Target, a SET domain-containing protein from the Microgenomates group: MYLPIKIGLSPTLKIRGIIAVEDICKDQIIERCPILLIEVKQESLIKDTPLNNYIFEWNKEYIAIVLGYGSLYNHSYRPNARYAHNYQDKLTIFRAIKDIKKGEEIFVNYNYVPTSKAKLDLEISSLDKTYNTKRLGKVR
Starting binder, a nanobody: QVQLQESGGGLVQPGGSLRLSCAASGSLDDLFYVGWYRQPPGKQREWVATISNVDRILYADSVKGRFAISRDNAKNTVYLQMNDLKPEDTAVYYCNAVKNGDLSWGQGTQVTVSS

In silico complex, binder last:
């Protein structure tokens, strides 16, 4: 499967990020990521592990670990992409919401809605070279 | 594809209230998020509120505290309760939802806040 992206250094965040390796058009699918489901009642078992930093909401019964590069996109309040779950095929789909030039980093808003300004408690993990997002799992 | 139909718009005086409805053609459990957006006269469409399938709720700052989004799974309907309405809330209100990665929009319902 061909992907128009690579892992690289975020120019602005100085951590791992997802970088376009070619121009990506608005509305183009960037990646279809398979997922691993974890029952919500088992979330406490991963709370003190690095996995807690990569959790996505899925539905009321499950949380998800998004595979491929899906857990490595960094956050921006001015994103150039968004994600959405496909429940039928058990995928998380990343899609451009504006044109993205080769060499640009791809960002999503961790609040899902691209224009949301809702405050996030983000920490950068030196171990993973990515945002520490474990606080997103506190949806309740 | 999910079909969405808004209703509940109308003319209301400043300080008044309206409740908008977004009826989905299928189960709300099959939808990733349902969102409300609005397009004021002569302006671009802007985000208002979103509710997820885990009941995570987000609001735009301009409506926080005045609007409330909710859902009724039995009726496959998402609501936007709009209180303390102001002239700047005048817009066509749209709902949208994502099903299987595909975004769908409703046709819109007009809200006019005028004395």
């Amino acid at each position: 499967m061909y992907l128009p992206i690579k892992i690289g250094l975020s120019p602005t965040l100085k951590i791992r990020g997802i970088i376009a390796v070619e121009d990506i058009c608005k509305d183009q699918i960037i990646e279809r990521c398979p997922i691993l489901l974890i029952e919500v009642k088992q979330e406490s078992l991963i709370k003190d592990t690095p996995l807690n930093n990569y959790i996505f909401e899925w539905n009321k019964e499950y949380i998800a670990i998004v595979l491929g590069y899906g857990s490595l996109y960094n956050h921006s309040y001015r994103p150039n992409a968004r994600y959405a779950h496909n429940y039928q095929d058990k995928l998380t789909i990343f899609r451009a919401i504006k044109d993205i030039k080769k060499g640009e980093e791809i960002f999503v808003n961790y609040n899902y809605v691209p224009t949301s300004k809702a405050k996030l408690d983000l920490e950068i993990s030196s171990l993973d070279k990515t945002y520490n997002t474990k606080r997103l799992g506190k949806v309740r | 594809q999910v079909q969405l139909q808004e209703s509940g718009g109308g003319l209301v005086q400043p300080g008044g209230s309206l409740r908008l409805s977004c009826a989905a053609s299928g189960s709300l459990d099959d939808l990733f998020y349902v969102g409300w957006y609005r397009q004021p006269p002569g302006k671009q469409r802007e985000w208002v509120a979103t509710i997820s399938n885990v009941d995570r709720i987000l609001y735009a700052d301009s409506v926080k505290g005045r609007f409330a989004i909710s859902r009724d799974n039995a009726k496959n309907t998402v609501y936007l309760q709009m209180n303390d309405l102001k002239p700047e809330d005048t817009a066509v209100y749209y709902c949208n939802a994502v099903k299987n990665g595909d975004l769908s929009w409703g046709q819109g319902t007009q809200v006019t806040v005028s004395s």

The target sequence may be one domain of a longer protein. Residues in both chains are numbered sequentially along the sequences shown, not by an antibody scheme. The structures are computed models, and whether each change helps or hurts binding is likewise a computational prediction that no measurement has confirmed.

The site combines strand residues (Glu57 to Asn59, Arg82 to Asn86, Ile93 and Arg95) with loop residues, among them Lys60, Tyr87, Gln88, Asn111 to Val113, Thr115, Ser116, Ala118 and Arg140. It offers aromatic surface, small nonpolar patches and charges of both signs.

In the starting model, binder CDR1 places Phe32 against target Tyr83, Ala84, His85, Tyr87 and Tyr112, with Tyr33 also on Tyr112. In CDR2, Asp55 and Arg56 form salt bridges with target Lys60 and Glu57, Asn53 hydrogen-bonds to Tyr87 and the backbone of Trp58, Val54 lies over Glu57, Asn59 and Lys60, and Leu58 rests on Asn111. Framework Trp47 and CDR2 Thr50 meet Val113. In CDR3, Val98 touches Ala84, and Asn100 contacts Asn86 and hydrogen-bonds to Gln88. Each variant below is compared with the parent sequence, meaning the best design so far.

## Variant 1: D30S + Y33W

Both swaps are in CDR1. Asp30 makes only slight contact with target Tyr87, while Tyr33 stacks against Tyr112. The pair is predicted to leave binding about unchanged, so the parent sequence stays as it is. Trp33 keeps Tyr112 and adds Val113, and Ser30 remains at the margin near Tyr87. The larger aromatic ring is evidently tolerated here, but its extra contact brings no predicted gain.

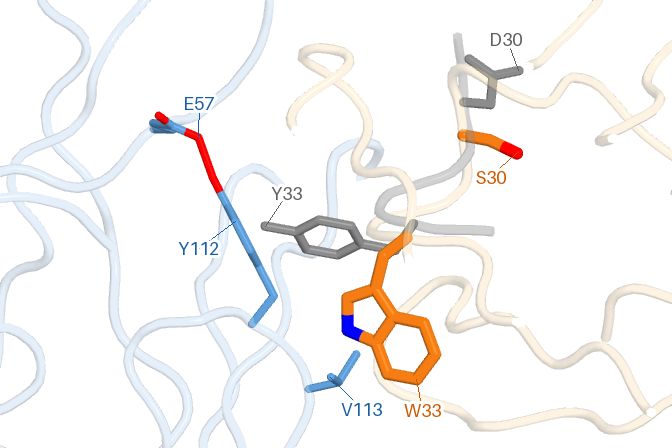
Close-up of Y33W and D30S, with the old side chains in gray, the new ones in orange and target residues Glu57, Tyr112 and Val113 in blue. The close-ups each come from a single predicted structure, whose polar contacts are dashed; the text counts only contacts that most of the models share.

## Variant 2: V98D

Val98, in CDR3, touches target Ala84 and offers nothing to the charged Arg82 nearby. The swap to aspartate is predicted to boost binding, and it becomes part of the parent sequence. Asp98 forms a salt bridge with Arg82 and a hydrogen bond with Tyr112, and binder Leu103 now packs against Arg82 as well. Placing a negative charge beside the target's arginine is the likely reason.

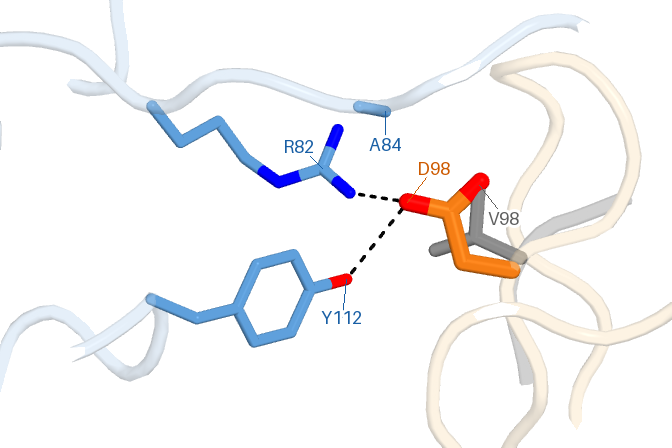
Close-up of V98D beside target residues Arg82, Ala84 and Tyr112.

## Variant 3: N100Q

Asn100, also in CDR3, sits against target Asn86. Glutamine carries the same amide group on a side chain one carbon longer. This variant comes out behind in the prediction, and Asn100 is kept. Gln100 still contacts Asn86 and even hydrogen-bonds to Gln88, so the contacts do not explain the loss. A longer, more flexible side chain may simply suit the spot less well.

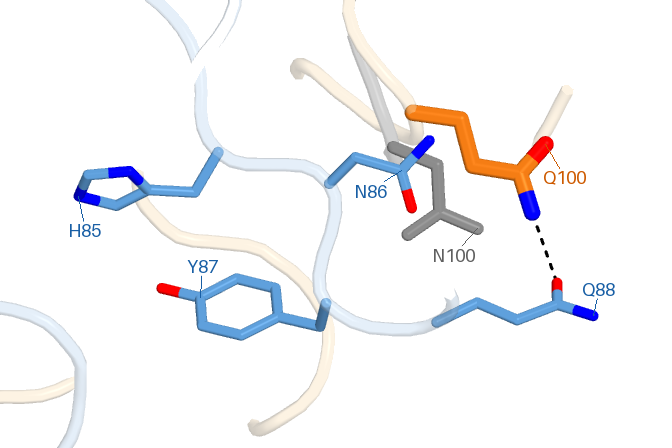
Close-up of N100Q with target residues His85, Asn86, Tyr87 and Gln88.

## Variant 4: F32Y + N100Q

The glutamine swap returns, joined by a change in CDR1. Phe32 lies against target His85, Tyr87 and Tyr112, and tyrosine would keep the ring while adding a hydroxyl. The pair is predicted to bind worse than the parent sequence, which is retained. Tyr32 holds all three contacts and gains a hydrogen bond to Glu57, while Gln100 hydrogen-bonds to Asn86. The added bonds do not account for the result. Since N100Q also loses alone, the effect of F32Y remains unresolved.

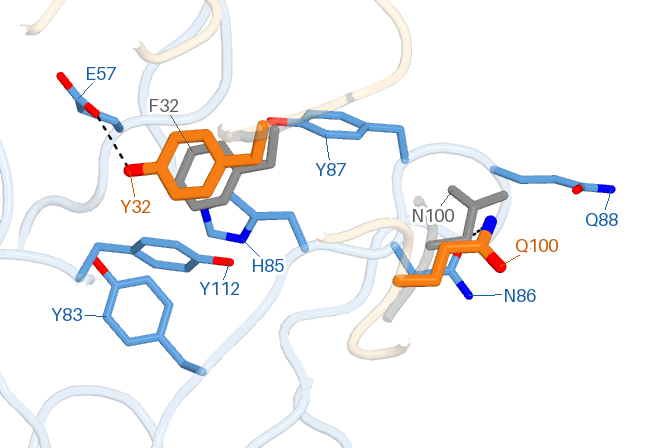
Close-up of F32Y and N100Q with target residues Glu57, Tyr83, His85, Asn86, Tyr87, Gln88 and Tyr112.

## Variant 5: N100V

Here Asn100, in contact with target Asn86, becomes valine, which is branched and nonpolar. The swap is predicted to diminish binding by a large margin, and the parent sequence does not change. Val100 still touches Asn86 and reaches Ile93, but Leu103 loses its contact with Arg82. The likely problem is polarity: valine's side chain cannot hydrogen-bond, and it faces the amide of Asn86.

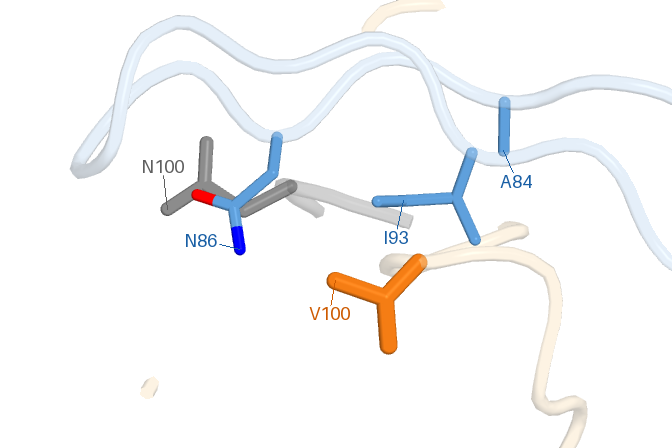
Close-up of N100V, with the old binder laid onto the new pose, near target residues Ala84, Asn86 and Ile93.

## Variant 6: Y33F + N100Q

Y33F removes only the hydroxyl from a CDR1 ring that rests on target Tyr112, and N100Q again lengthens the side chain facing Asn86. Together they come out far behind in the prediction, and neither is adopted. Phe33 still packs against Tyr112 and Gln100 against Asn86, so the listed contacts give no explanation. The drop is larger than for N100Q alone, which hints that the Tyr33 hydroxyl matters, though Y33F is not tested by itself.

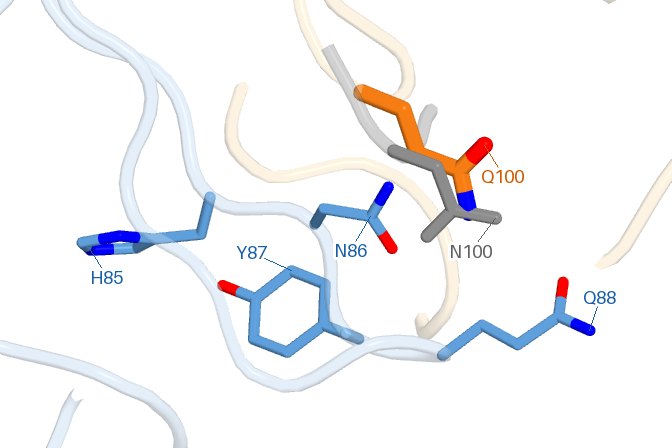
Close-up of the N100Q swap in this variant, with target residues His85, Asn86, Tyr87 and Gln88.

## Variant 7: D98Q + G101N

Both swaps fall in CDR3. Asp98 holds the salt bridge with target Arg82 and the hydrogen bond to Tyr112, while Gly101 lies lightly against the strands around Ala84 and Ile93. The pair is predicted to bind worse, so Asp98 and Gly101 stay. Gln98 keeps only a contact with Ala84. Asn101 gains a hydrogen bond to Asn86, and Asn100 one to Gln88. The new polar contacts probably do not make up for the lost charge pairing with Arg82, although the two swaps are not separated.

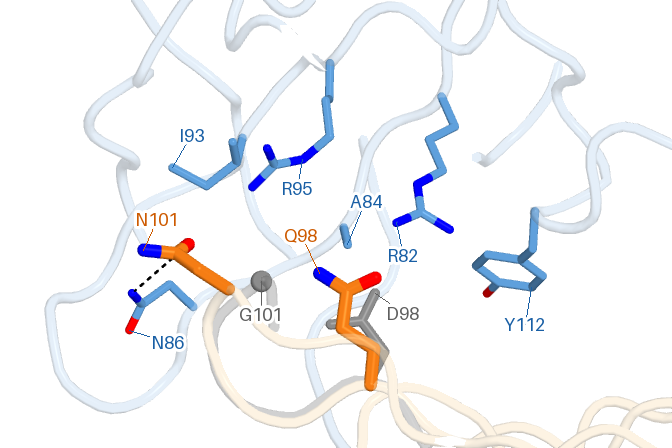
Close-up of G101N and D98Q with target residues Arg82, Ala84, Asn86, Ile93, Arg95 and Tyr112.

## Variant 8: V54A + D98R

V54A trims a CDR2 side chain that covers target Asn59 and Lys60, and D98R reverses the charge facing Arg82. This variant is predicted to bind much worse, and the parent sequence carries on unaltered. Ala54 touches Glu57 and Asn59 but no longer Lys60. Arg98 sits close to Arg82, like charge against like. New hydrogen bonds from Ser52 to Glu57 and from Arg56 to the backbone of Tyr110 do not rescue it. Repulsion between the arginines is the likeliest cause, with an unknown share from V54A.

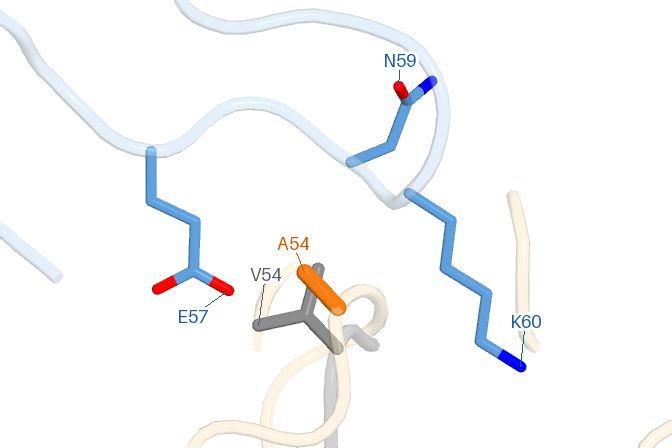
Close-up of V54A with target residues Glu57, Asn59 and Lys60.

## Variant 9: F32L

Phe32 in CDR1 contacts target His85, Tyr87 and Tyr112, and leucine replaces its flat ring with a smaller, branched chain. Predicted binding falls sharply, and Phe32 is kept. Leu32 touches Tyr83, His85 and Tyr112 but loses Tyr87. Neighboring Tyr33, Ser52 and Arg56 pick up contacts with Val113 or Tyr112, without making good the loss. An aromatic ring probably suits this group of aromatic target side chains better than an aliphatic one.

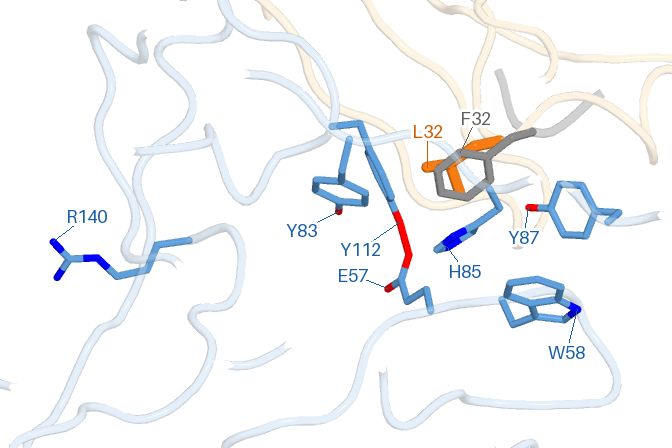
Close-up of F32L with target residues Glu57, Trp58, Tyr83, His85, Tyr87, Tyr112 and Arg140.

## Variant 10: D98N + L103E

These CDR3 swaps involve two residues that meet target Arg82: Asp98 through a salt bridge, alongside its hydrogen bond to Tyr112, and Leu103 through packing. The pair comes out ahead in the prediction, and both swaps enter the parent sequence. Asn98 is left with slight contact to Ala84 and His85, while Glu103 takes over the salt bridge with Arg82. The negative charge has in effect moved along the loop, which may be why the loss at position 98 is tolerated. The separate contributions are unknown.

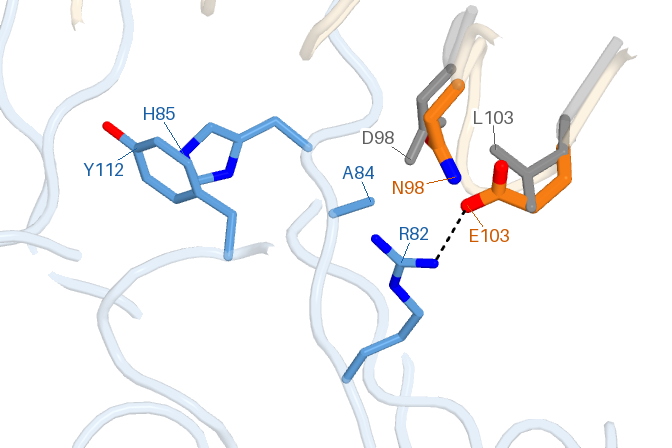
Close-up of D98N and L103E with target residues Arg82, Ala84, His85 and Tyr112.

## Variant 11: F32N + L58E

F32N replaces the CDR1 ring, now set against target Tyr83, Ala84, His85 and Tyr112. L58E puts a charge in CDR2 where leucine packs on Asn111 and Tyr112. Together they are predicted to diminish binding greatly, and both are dropped. Asn32 hydrogen-bonds to Tyr112 and the backbone of His85, and Glu58 hydrogen-bonds to Ser116 and touches Ala118, but framework Trp47 loses Val113 and Ser116. New polar bonds likely fail to repay the lost nonpolar packing, with the blame undivided between the swaps.

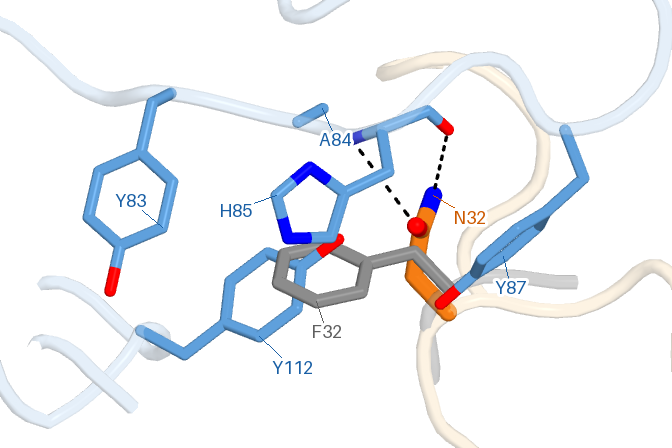
Close-up of F32N with target residues Tyr83, Ala84, His85, Tyr87 and Tyr112.

## Variant 12: D29R + R56S

Asp29 in CDR1 is marginal, near target Tyr87. Arg56 in CDR2 forms the salt bridge with Glu57 and packs on Tyr112 and Val139. The pair comes out far behind in the prediction, leaving the parent sequence in place. Arg29 stays marginal. Ser56 keeps a hydrogen bond to Glu57 but loses the other contacts. The missing charge and reach of Arg56 are the likelier cause, though D29R cannot be excluded.

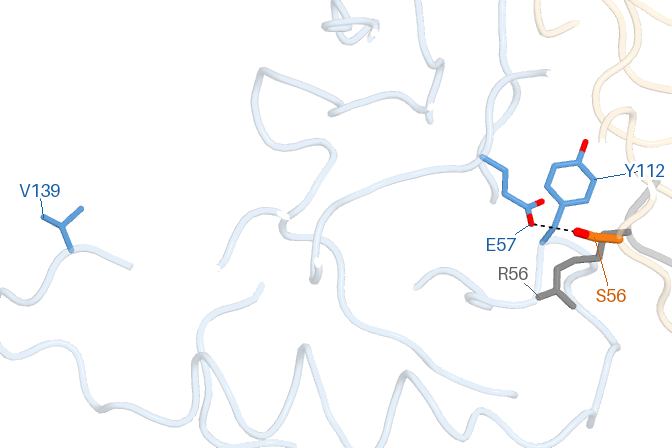
Close-up of R56S with target residues Glu57, Tyr112 and Val139.

## Variant 13: L58W

Leu58 in CDR2 packs on target Asn111 and Tyr112, and tryptophan is far bulkier. This single swap is predicted to bind much worse, so Leu58 remains. Trp58 keeps Asn111 but loses Tyr112. The larger ring system gains no contact for its size, which suggests that it fits poorly here.

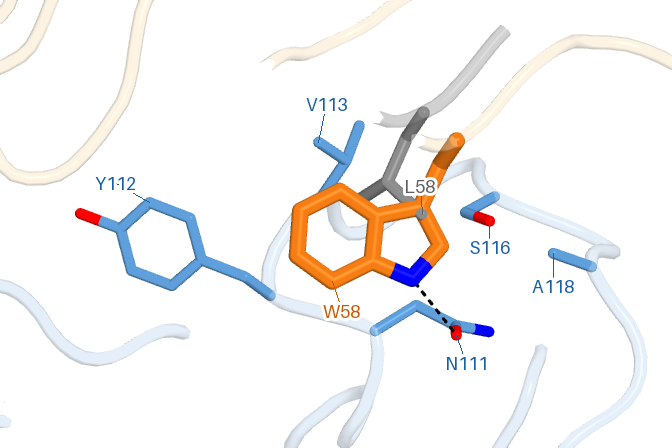
Close-up of L58W with target residues Asn111, Tyr112, Val113, Ser116 and Ala118.

## Variant 14: N98D + G101A

N98D brings aspartate back to a position where asparagine has only slight contact with target Ala84 and His85. G101A adds a methyl group to a CDR3 residue whose backbone hydrogen-bonds to Arg95. The pair is predicted to boost binding, and both swaps join the parent sequence. Asp98 regains the salt bridge with Arg82 and the hydrogen bond to Tyr112, while Glu103 gives up its own bridge to Arg82. Ala101 packs on Ile93 and pairs backbone to backbone with His85. Phe32 shifts toward Glu57, Trp58 and Arg140. Restored charge pairing and added nonpolar contact both fit the gain, but this variant does not divide the credit.

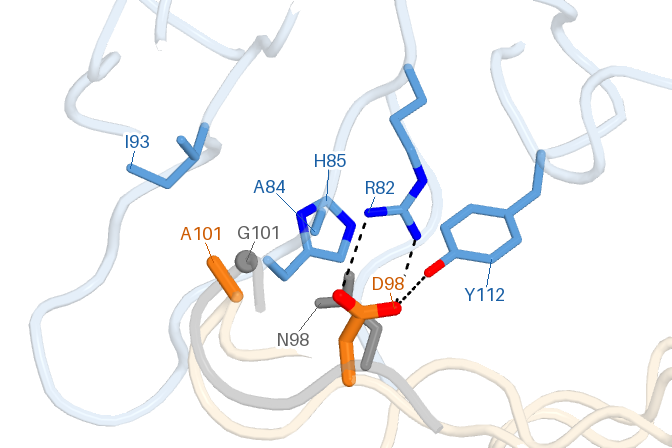
Close-up of G101A and N98D with target residues Arg82, Ala84, His85, Ile93 and Tyr112.

## Variant 15: A101G

This swap removes the methyl group of Ala101, which touches target Ile93, and leaves Asp98 in place. It is predicted to bind worse, and Ala101 stays. The backbone of Gly101 hydrogen-bonds to Arg82 and Arg95, and Asp102 gains a salt bridge with Arg95. However, the Ile93 contact disappears, Phe32 leaves Trp58 and Arg140, and Tyr33 loses its hydrogen bond to the backbone of Arg140. The small methyl group therefore appears to help, perhaps also by making the loop less flexible.

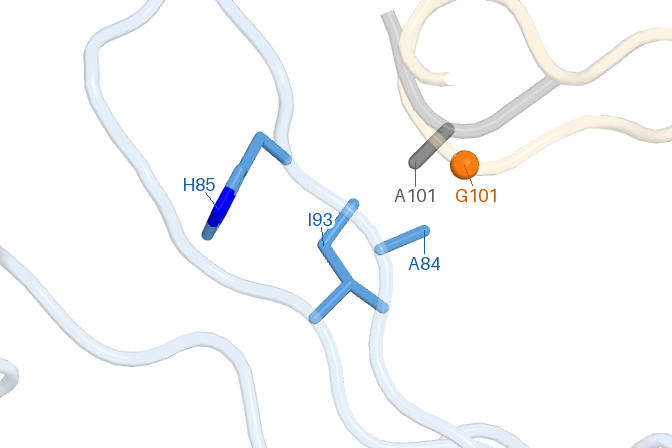
Close-up of A101G with target residues Ala84, His85 and Ile93.

## The final design and what the target wants

The best design overall is the product of variant 14. It differs from the start by V98D, G101A and L103E, and is predicted to bind far better.

Final binder: QVQLQESGGGLVQPGGSLRLSCAASGSLDDLFYVGWYRQPPGKQREWVATISNVDRILYADSVKGRFAISRDNAKNTVYLQMNDLKPEDTAVYYCNADKNADESWGQGTQVTVSS

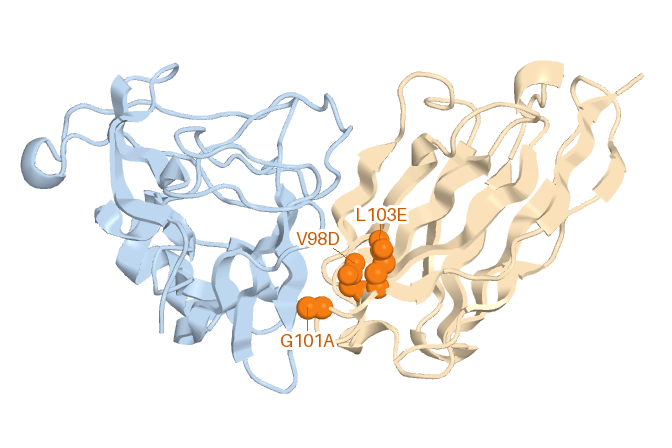
The whole final complex, with the target in pale blue, the binder in pale orange and the side chains that differ from the start as orange spheres.

The predictions favor a negative charge in CDR3 facing target Arg82. Aspartate at position 98 has the clearest support, since V98D gains by itself. Glutamine and arginine there appear only in losing pairs, and a second positive charge is best avoided. Glu103 arrives together with D98N and no longer bridges Arg82 in the final model, so its own value is uncertain.

Position 100 favors asparagine: glutamine and valine each lose alone. Position 101 favors alanine over glycine, with its methyl group against Ile93.

In CDR1, position 32 calls for an aromatic ring. Leucine alone is far worse, asparagine loses alongside L58E, and tyrosine is not tested separately. Tyr33 seems worth keeping, because tryptophan brings no gain and phenylalanine appears only in a losing pair.

In CDR2, position 58 suits a mid-sized nonpolar side chain. Tryptophan is far worse, and glutamate also loses, though in a pair. Arg56, facing Glu57, and Val54, over Asn59 and Lys60, are probably best kept, although each is changed only alongside another swap. Asn53 and Asp55 make polar contacts with Tyr87 and Lys60 in the final model, but no variant tests them.